# A helical minibinder against a Streptomyces antibiotic biosynthesis monooxygenase

The starting design is an 81-residue helical minibinder that lays its third helix across an antibiotic biosynthesis monooxygenase from Streptomyces. All structures and binding effects described here come from computation rather than measurement.

Target sequence: MQPAAIEVVRFTVDPANTDKLLAEHPRFAAAVRENCEGLRSLKLLRVDERTWIDVAEWETRAHALKAAEALPELPACRPLFALIDEGLSMDVGEIAAQD

Starting design: MSEARRELLEGARRLAAEFEDEEFRRAILSAAEEVAREPVSDEEAREKFYGAVVLESFKFMPEQGIDGRKFSSALRRYLGR

The predicted pose of the binder on its target:
């Protein structure tokens, strides 16, 4: 059994578009669940007025990587990303310890 | 093809030229070519392109070392946002 994985995406959004971001996020999550396997949870964190982090838990790292390859081809996933001013980082890690 | 669509394609070419990774360059240009042919308004085409390439950029950050700040700055410079 492969370990679960956490995907962390950090980005900025113009504060004027905060409400639109919050409206689009559940639509993005639904599109991912309908088209990709293994998403366990997706949480949008607000770091400050313009900085956000999406934290996704996947059943395995392979699920996360396969979804990352598929998402650009899914038109329903694009509106959320059109709101992003700066895509700062994206990382996927396997859970190595859980205390 | 409209002048706005030609400007989008030219901006996409300039954006892609900022990066050495051939797969990322190809992804940028492919997204621009797809959007340029869509039967939508010029503004809608630009929005679709932005969303598509921002999505692509995250795919290339961990493995290919694409710098998100450099990409976002170039996107703003060549595509106006």
């Amino acid at each position: 059994m492969q370990p679960a994985a956490i995907e962390v995406v950090r980005f900025t959004v113009d504060p004027a578009n905060t409400d639109k971001l919050l409206a689009e996020h559940p639509r993005f999550a639904a599109a991912v669940r309908e088209n990709c396997e293994g998403l366990r949870s997706l949480k949008l964190l607000r770091v400050d007025e313009r900085t956000w982090i999406d934290v996704a838990e996947w059943e395995t790292r392979a699920h996360a990587l396969k979804a990352a390859e598929a998402l650009p081809e899914l038109p329903a996933c694009r509106p959320l990303f059109a709101l992003i001013d700066e895509g700062l980082s994206m990382d996927v890690g396997e859970i190595a310890a859980q205390d | 093809m409209s002048e706005a669509r030609r400007e989008l394609l030219e901006g996409a070419r300039r954006l892609a030229a900022e990066f050495e990774d051939e797969e990322f360059r190809r992804a940028i240009l492919s997204a621009a070519e797809e959007v340029a042919r869509e039967p939508v308004s010029d503004e809608e085409a630009r929005e679709k392109f932005y969303g598509a390439v921002v999505l692509e950029s995250f795919k290339f950050m961990p493995e290919q070392g694409i710098d998100g700040r450099k990409f976002s700055s170039a996107l703003r410079r060549y595509l106006g946002r």

Binder V54, L55 and F58 cover a largely nonpolar target surface around F81, where helices meet strands. Nearby, binder E56 and K59 lie against target P72 and E69, respectively. Binder S72, on helix 4, and R81, at the chain's end, hydrogen-bond to the target backbone at G87 and A82.

Each variant is built on the baseline, the best design so far, and compared with it. Edits always name binder residues.

## The polar rim

Problem: What does E34R, a charge reversal on helix 2, do?

Solution: Computed binding goes down sharply, and no reliable bound arrangement emerges. Binder E34 only grazes target R78, but an arginine there would bring like charges together, a plausible cause.

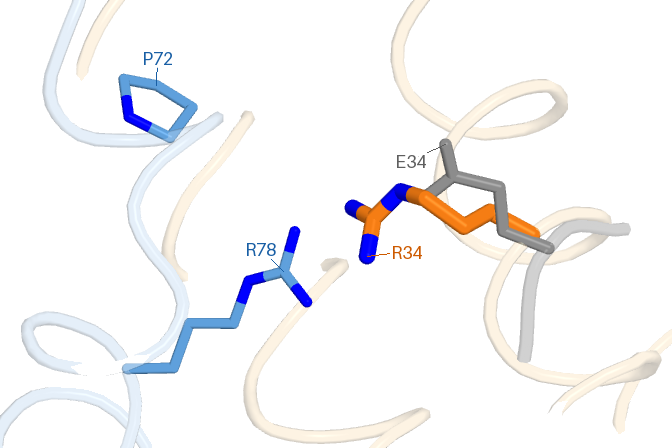
E34R is overlaid on the earlier pose near target P72 and R78, with the old side chain gray, the new one orange and target residues blue. Here and below, any dashes link polar atoms that lie close in one sampled model; only those that persist from model to model count as bonds in the text.

Problem: How does E56S/K59L, on helix 3, fare?

Solution: Computed binding goes up, and both edits enter the baseline. Binder E56 sat on target P72, close to the like-charged E73, whereas serine makes no lasting contact. Position 59 trades lysine against target E69 for leucine against A68 and P72, and binder R69 gains a salt bridge to target E86. Less repulsion and better nonpolar packing may both help, but their shares cannot be separated.

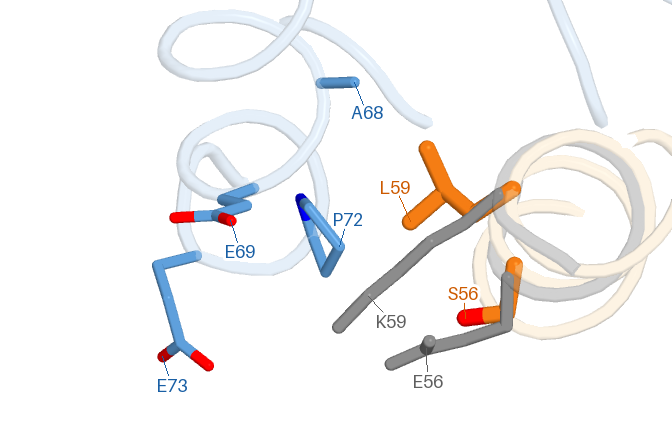
E56S and K59L are shown with target A68, E69, P72 and E73.

## The centre of helix 3

Problem: Can methionine stand in for phenylalanine, as in F58M?

Solution: Computed binding goes far down. Binder F58 nestles among target V9, F81, I84, G87, S89 and M90, while the variant cannot be placed with confidence. A thin, flexible chain probably fills this space less well than a broad ring.

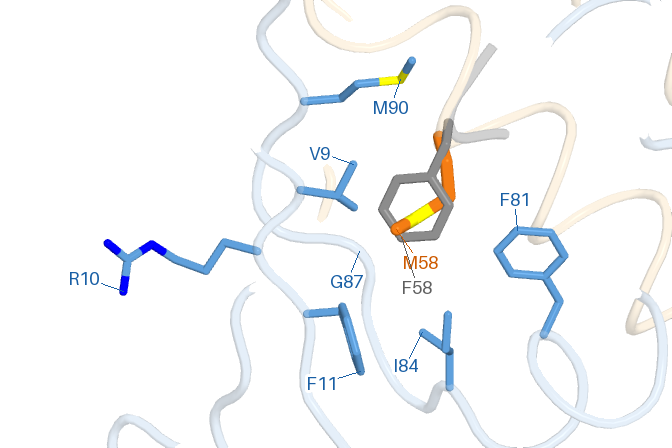
F58M is shown among target V9, F11, F81, I84, G87 and M90.

Problem: What if the same edit comes with a smaller neighbour, in L55A/F58M?

Solution: Down goes computed binding, by a wide margin, with no dependable pose. Alanine is likely too short to replace binder L55 against target L71, P72, C77 and F81. F58M is costly alone, however, so the effect of L55A remains unknown.

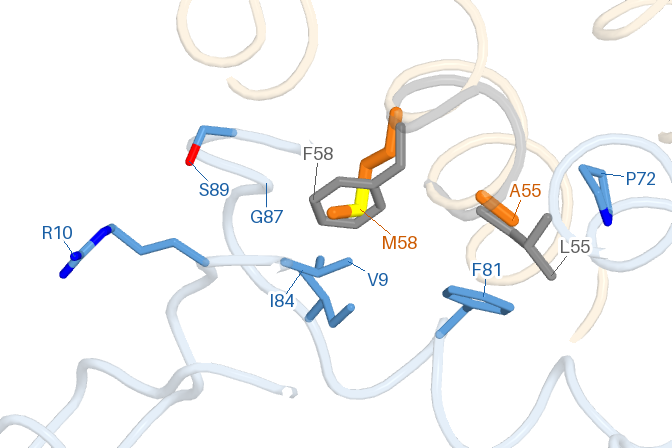
L55A and F58M are shown with target V9, P72, F81, I84 and G87.

Problem: What follows from adding a side chain with G51Q?

Solution: Computed binding goes down steeply, and the binder's placement becomes uncertain. Its G51 lightly brushes target R78, F81 and A82. Having no side chain may be what lets the helix come so close.

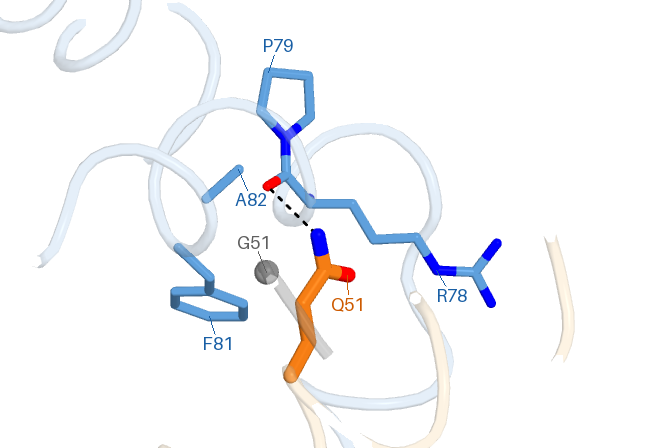
G51Q is shown beside target R78, F81 and A82.

## The flanks of the nonpolar patch

Problem: Does E34R behave differently now that the baseline carries E56S/K59L?

Solution: No, computed binding again goes far down, without a credible pose. In this baseline, binder E34 forms a salt bridge with target R78, so the edit presumably turns attraction into repulsion.

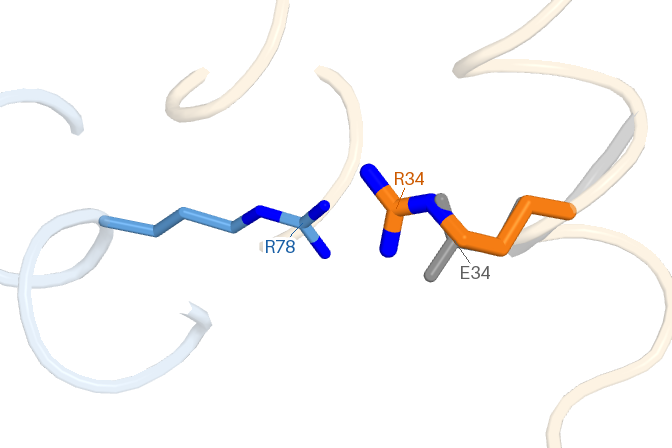
E34R is superimposed on the earlier pose beside target R78.

Problem: How does a large aromatic do early in helix 3, with E47W?

Solution: It sends computed binding sharply down and leaves the pose unresolved. Binder E47 has only a glancing contact with target A82, which explains little. Tryptophan may be too bulky for this edge.

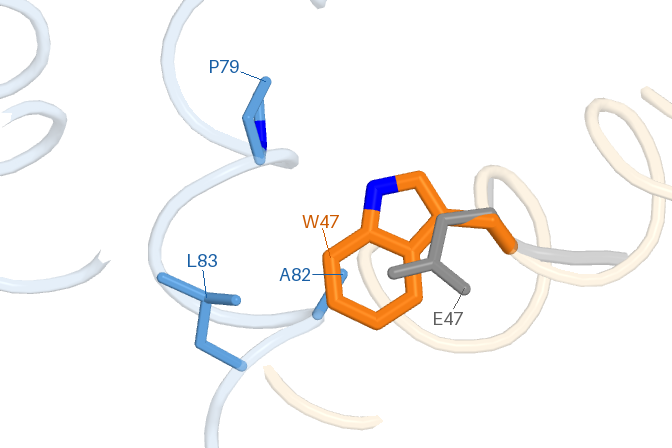
E47W is placed on the earlier pose near target P79, A82 and L83.

Problem: What happens with L59K/M61L, later in helix 3?

Solution: Computed binding goes down heavily, and no convincing complex forms. In the baseline, binder L59 rests on target A68 and P72, and binder M61 lies along target G87, L88 and S89. Lysine restores a charge, and branched leucine may follow the strand less easily than methionine. Either edit could be responsible.

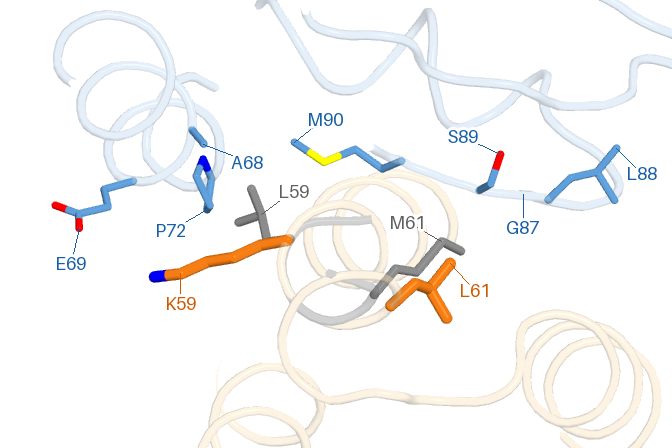
L59K and M61L are overlaid on the earlier pose with target A68, P72, G87, L88 and S89.

Problem: What about an uncharged residue on helix 2, E34L?

Solution: Here too computed binding goes far down, with no trustworthy placement. Leucine can neither repel target R78 nor form a salt bridge with it, which suggests that the glutamate's negative charge is valuable in itself.

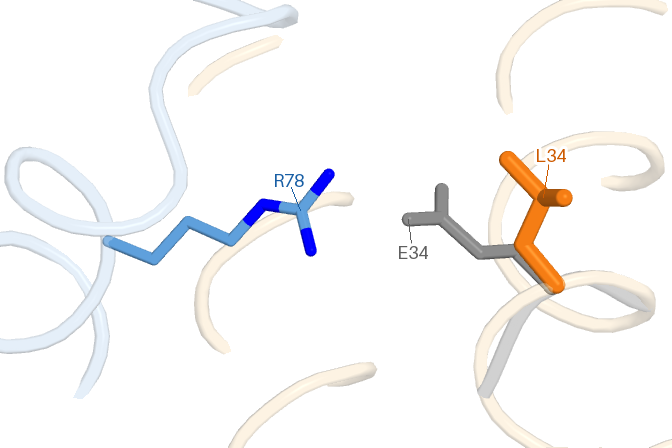
E34L is laid onto the earlier pose next to target R78.

## Along helix 3

Problem: Does swapping isomers, L55I, matter?

Solution: Yes, computed binding goes down. Isoleucine keeps the leucine's contacts with target L71, P72, C77 and F81 and also reaches R78, so missing contacts do not explain the result. Its branch next to the backbone may suit the helix or the surface less well.

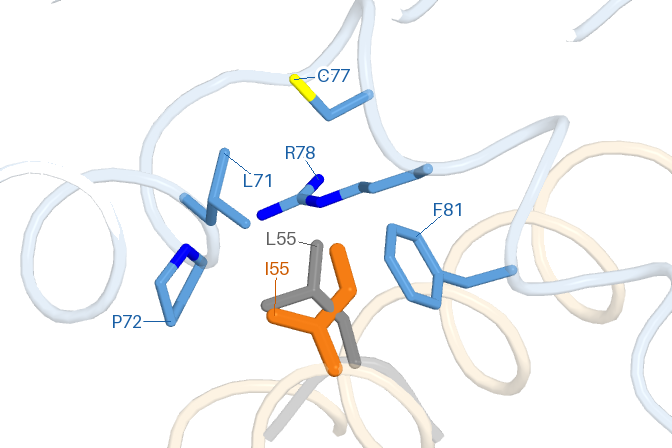
L55I is shown against target L71, P72, C77, R78 and F81.

Problem: What does K48I bring?

Solution: Computed binding goes up, and I48 is carried forward. Both lysine and isoleucine only skim target R78, so the contacts reveal little. Removing a positive charge near that arginine is a reasonable explanation.

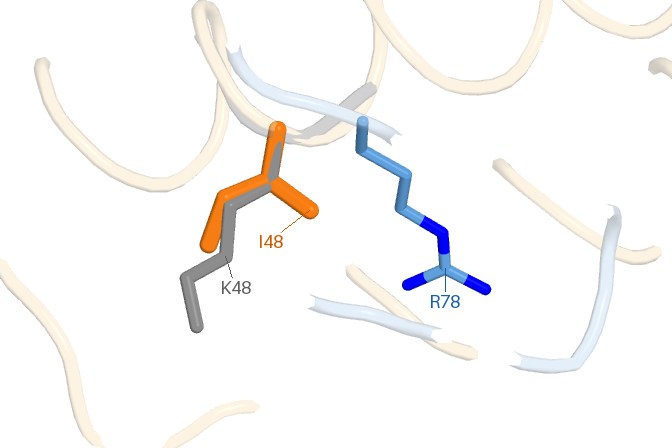
K48I is shown beside target R78.

Problem: And P62S, at the far end of the helix?

Solution: Up goes computed binding, and S62 joins the baseline. Serine lies against target M90, as proline did, but contacts shift elsewhere. Binder I48, L55 and S56 settle onto target R78, C77 and P72, respectively. Binder L59 leaves target P72, and binder S72 loses a hydrogen bond to the backbone of target D85. Removing the rigid proline may let the helix reseat itself.

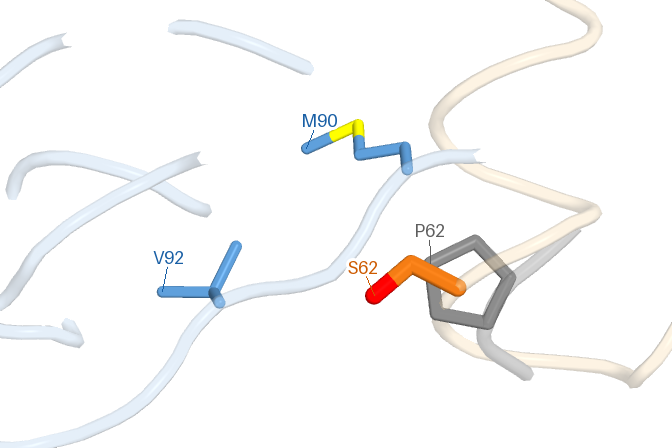
P62S is shown with target M90 and V92.

Problem: What does one extra carbon do in V54L?

Solution: It takes computed binding a long way down. Leucine still meets target F81 and I84, but binder E34 and A52 lose target R78, and binder L55 loses target C77. New contacts, including a salt bridge from binder E44 to target R78, do not compensate. The longer side chain seems to push the binder out of position.

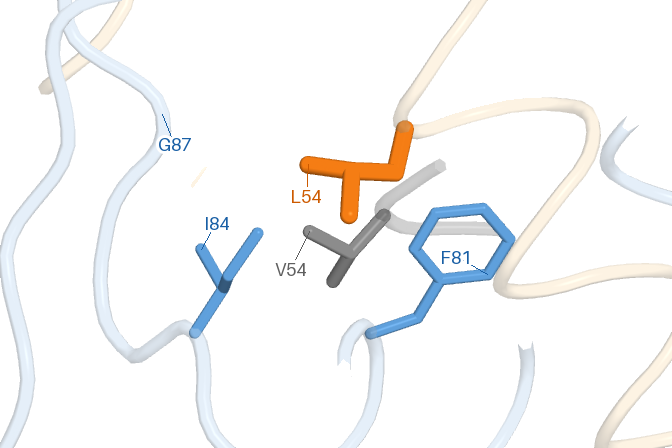
V54L is shown with target F81, I84 and G87.

Problem: How does F58M fare with I48 and S62 in place?

Solution: Computed binding goes down sharply. Methionine reaches target V9 and G87 but lacks the ring's contacts with F81, I84, S89 and M90. Binder S62 gains a hydrogen bond to the target's M90 backbone, while the E34 salt bridge and packing by binder A52 and L55 on target R78 and C77 disappear. The ring appears to help seat the whole helix.

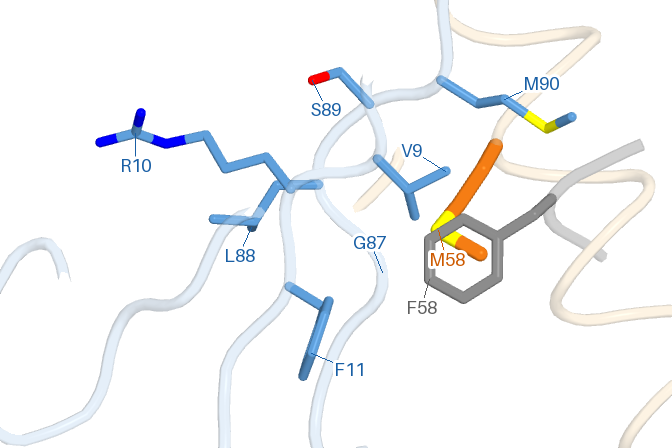
F58M is shown with target V9, F11, G87, S89 and M90.

## Around target R78, F81 and E86

Problem: What does E34R do on this baseline?

Solution: Computed binding goes far down. The arginine forms a salt bridge with target E73, replacing the glutamate's bridge to R78. Meanwhile, binder A52, L55 and S56 lose target R78, C77 and P72, respectively. Reaching a different charged partner apparently comes at the expense of packing.

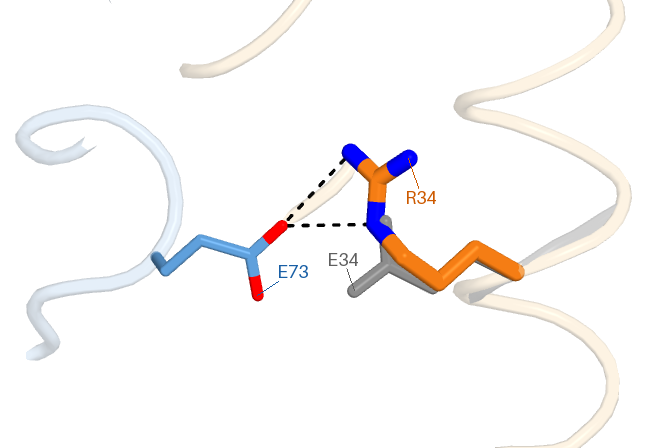
E34R is shown near target E73, with the old binder laid onto the new pose.

Problem: And G51Q in the same setting?

Solution: Computed binding goes down by a large margin. Glutamine presses on target R78, F81 and A82, which glycine only brushed, and binder M61 gains target L88. Yet binder E34 and A52 part from target R78, and binder V54 from target F81. The added side chain probably acts as a wedge.

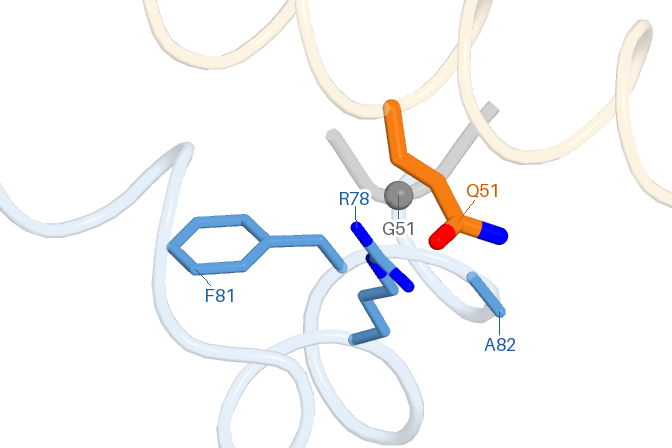
G51Q is shown against target R78, F81 and A82.

Problem: How do two aromatics, E34Y/V54W, perform together?

Solution: They drive computed binding far down, leaving no reliable pose. Tyrosine lacks the charge that pairs with target R78, and tryptophan is much larger than the valine against target F81 and I84. Both fit earlier losses at these positions, but neither is isolated here.

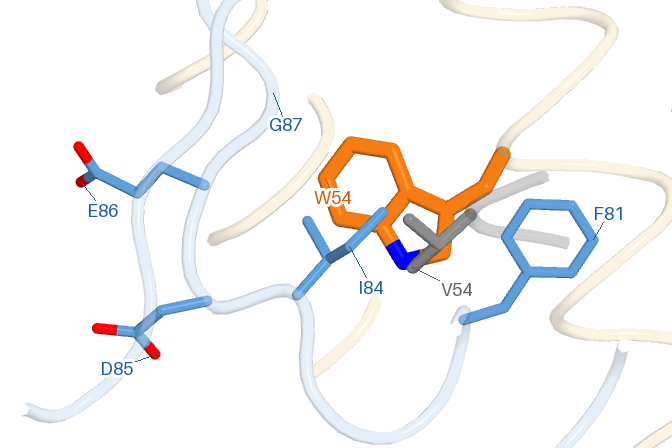
V54W is shown with target F81, I84, D85, E86 and G87.

Problem: What comes of F58M/S73R, which spans helices 3 and 4?

Solution: Computed binding goes steeply down, and the pose is uncertain. The ring that met target V9, F81 and I84 is gone, while binder S73 had no persistent target contact to lose. F58M could account for the result, so little can be said about S73R.

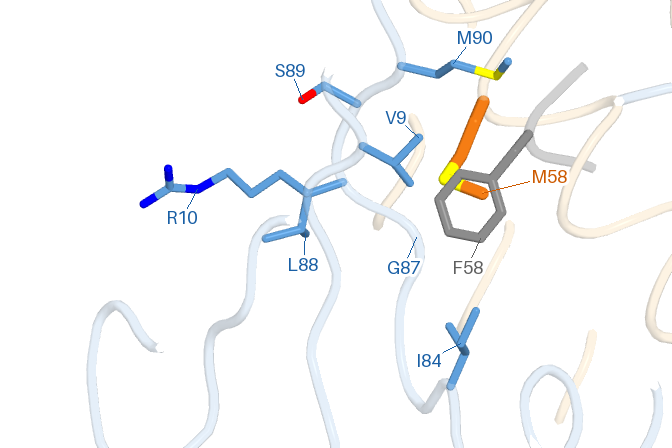
F58M is shown near target V9, I84, G87, S89 and M90.

Problem: What is the effect of R76Y, on helix 4?

Solution: Computed binding goes down greatly. Binder R76 forms a salt bridge with target E86, whereas tyrosine finds no steady partner. Binder E63 also loses its salt bridge to target R61 and its packing on L65. The arginine may therefore steady the binder well beyond its own contact.

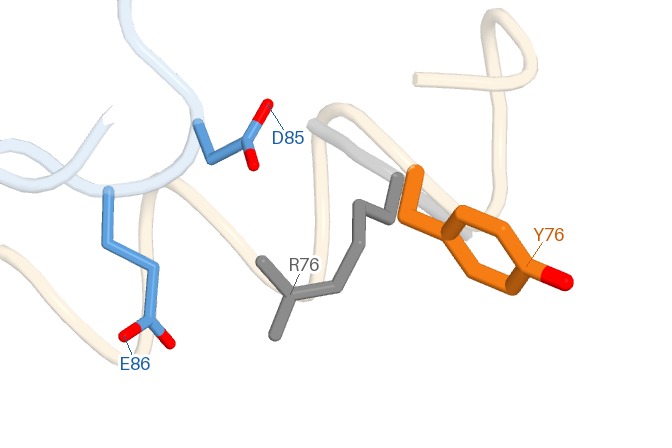
R76Y is shown near target D85 and E86.

## What this target wants

The best design carries K48I/E56S/K59L/P62S. Its computed binding is far above that of the start, and its interface is predicted with confidence.

Final design: MSEARRELLEGARRLAAEFEDEEFRRAILSAAEEVAREPVSDEEAREIFYGAVVLSSFLFMSEQGIDGRKFSSALRRYLGR

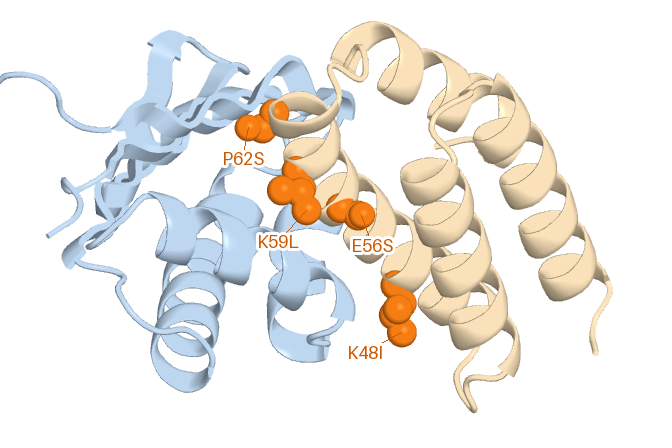
The whole final complex shows the target in pale blue, the binder in pale orange and the side chains that differ from the start as orange spheres.

The predictions favor a closely fitted helix 3. On the binder, that means aromatic F58 among target V9, F81, I84 and M90, leucine at 55 against target L71, P72, C77 and F81, compact valine at 54 and glycine at 51. Around this core, they favor opposite charges: binder E34 for target R78 and binder R76 for target E86, with binder E63 also pairing with target R61.

At the edges, the predictions prefer isoleucine to lysine at binder position 48, serine to proline at 62, and S56 with L59 as a pair. They argue against extra bulk at 47, 51 or 54, methionine at 58, positive charge facing target R78, and giving up the salt bridges at 34 and 76, even where a replacement makes new contacts of its own.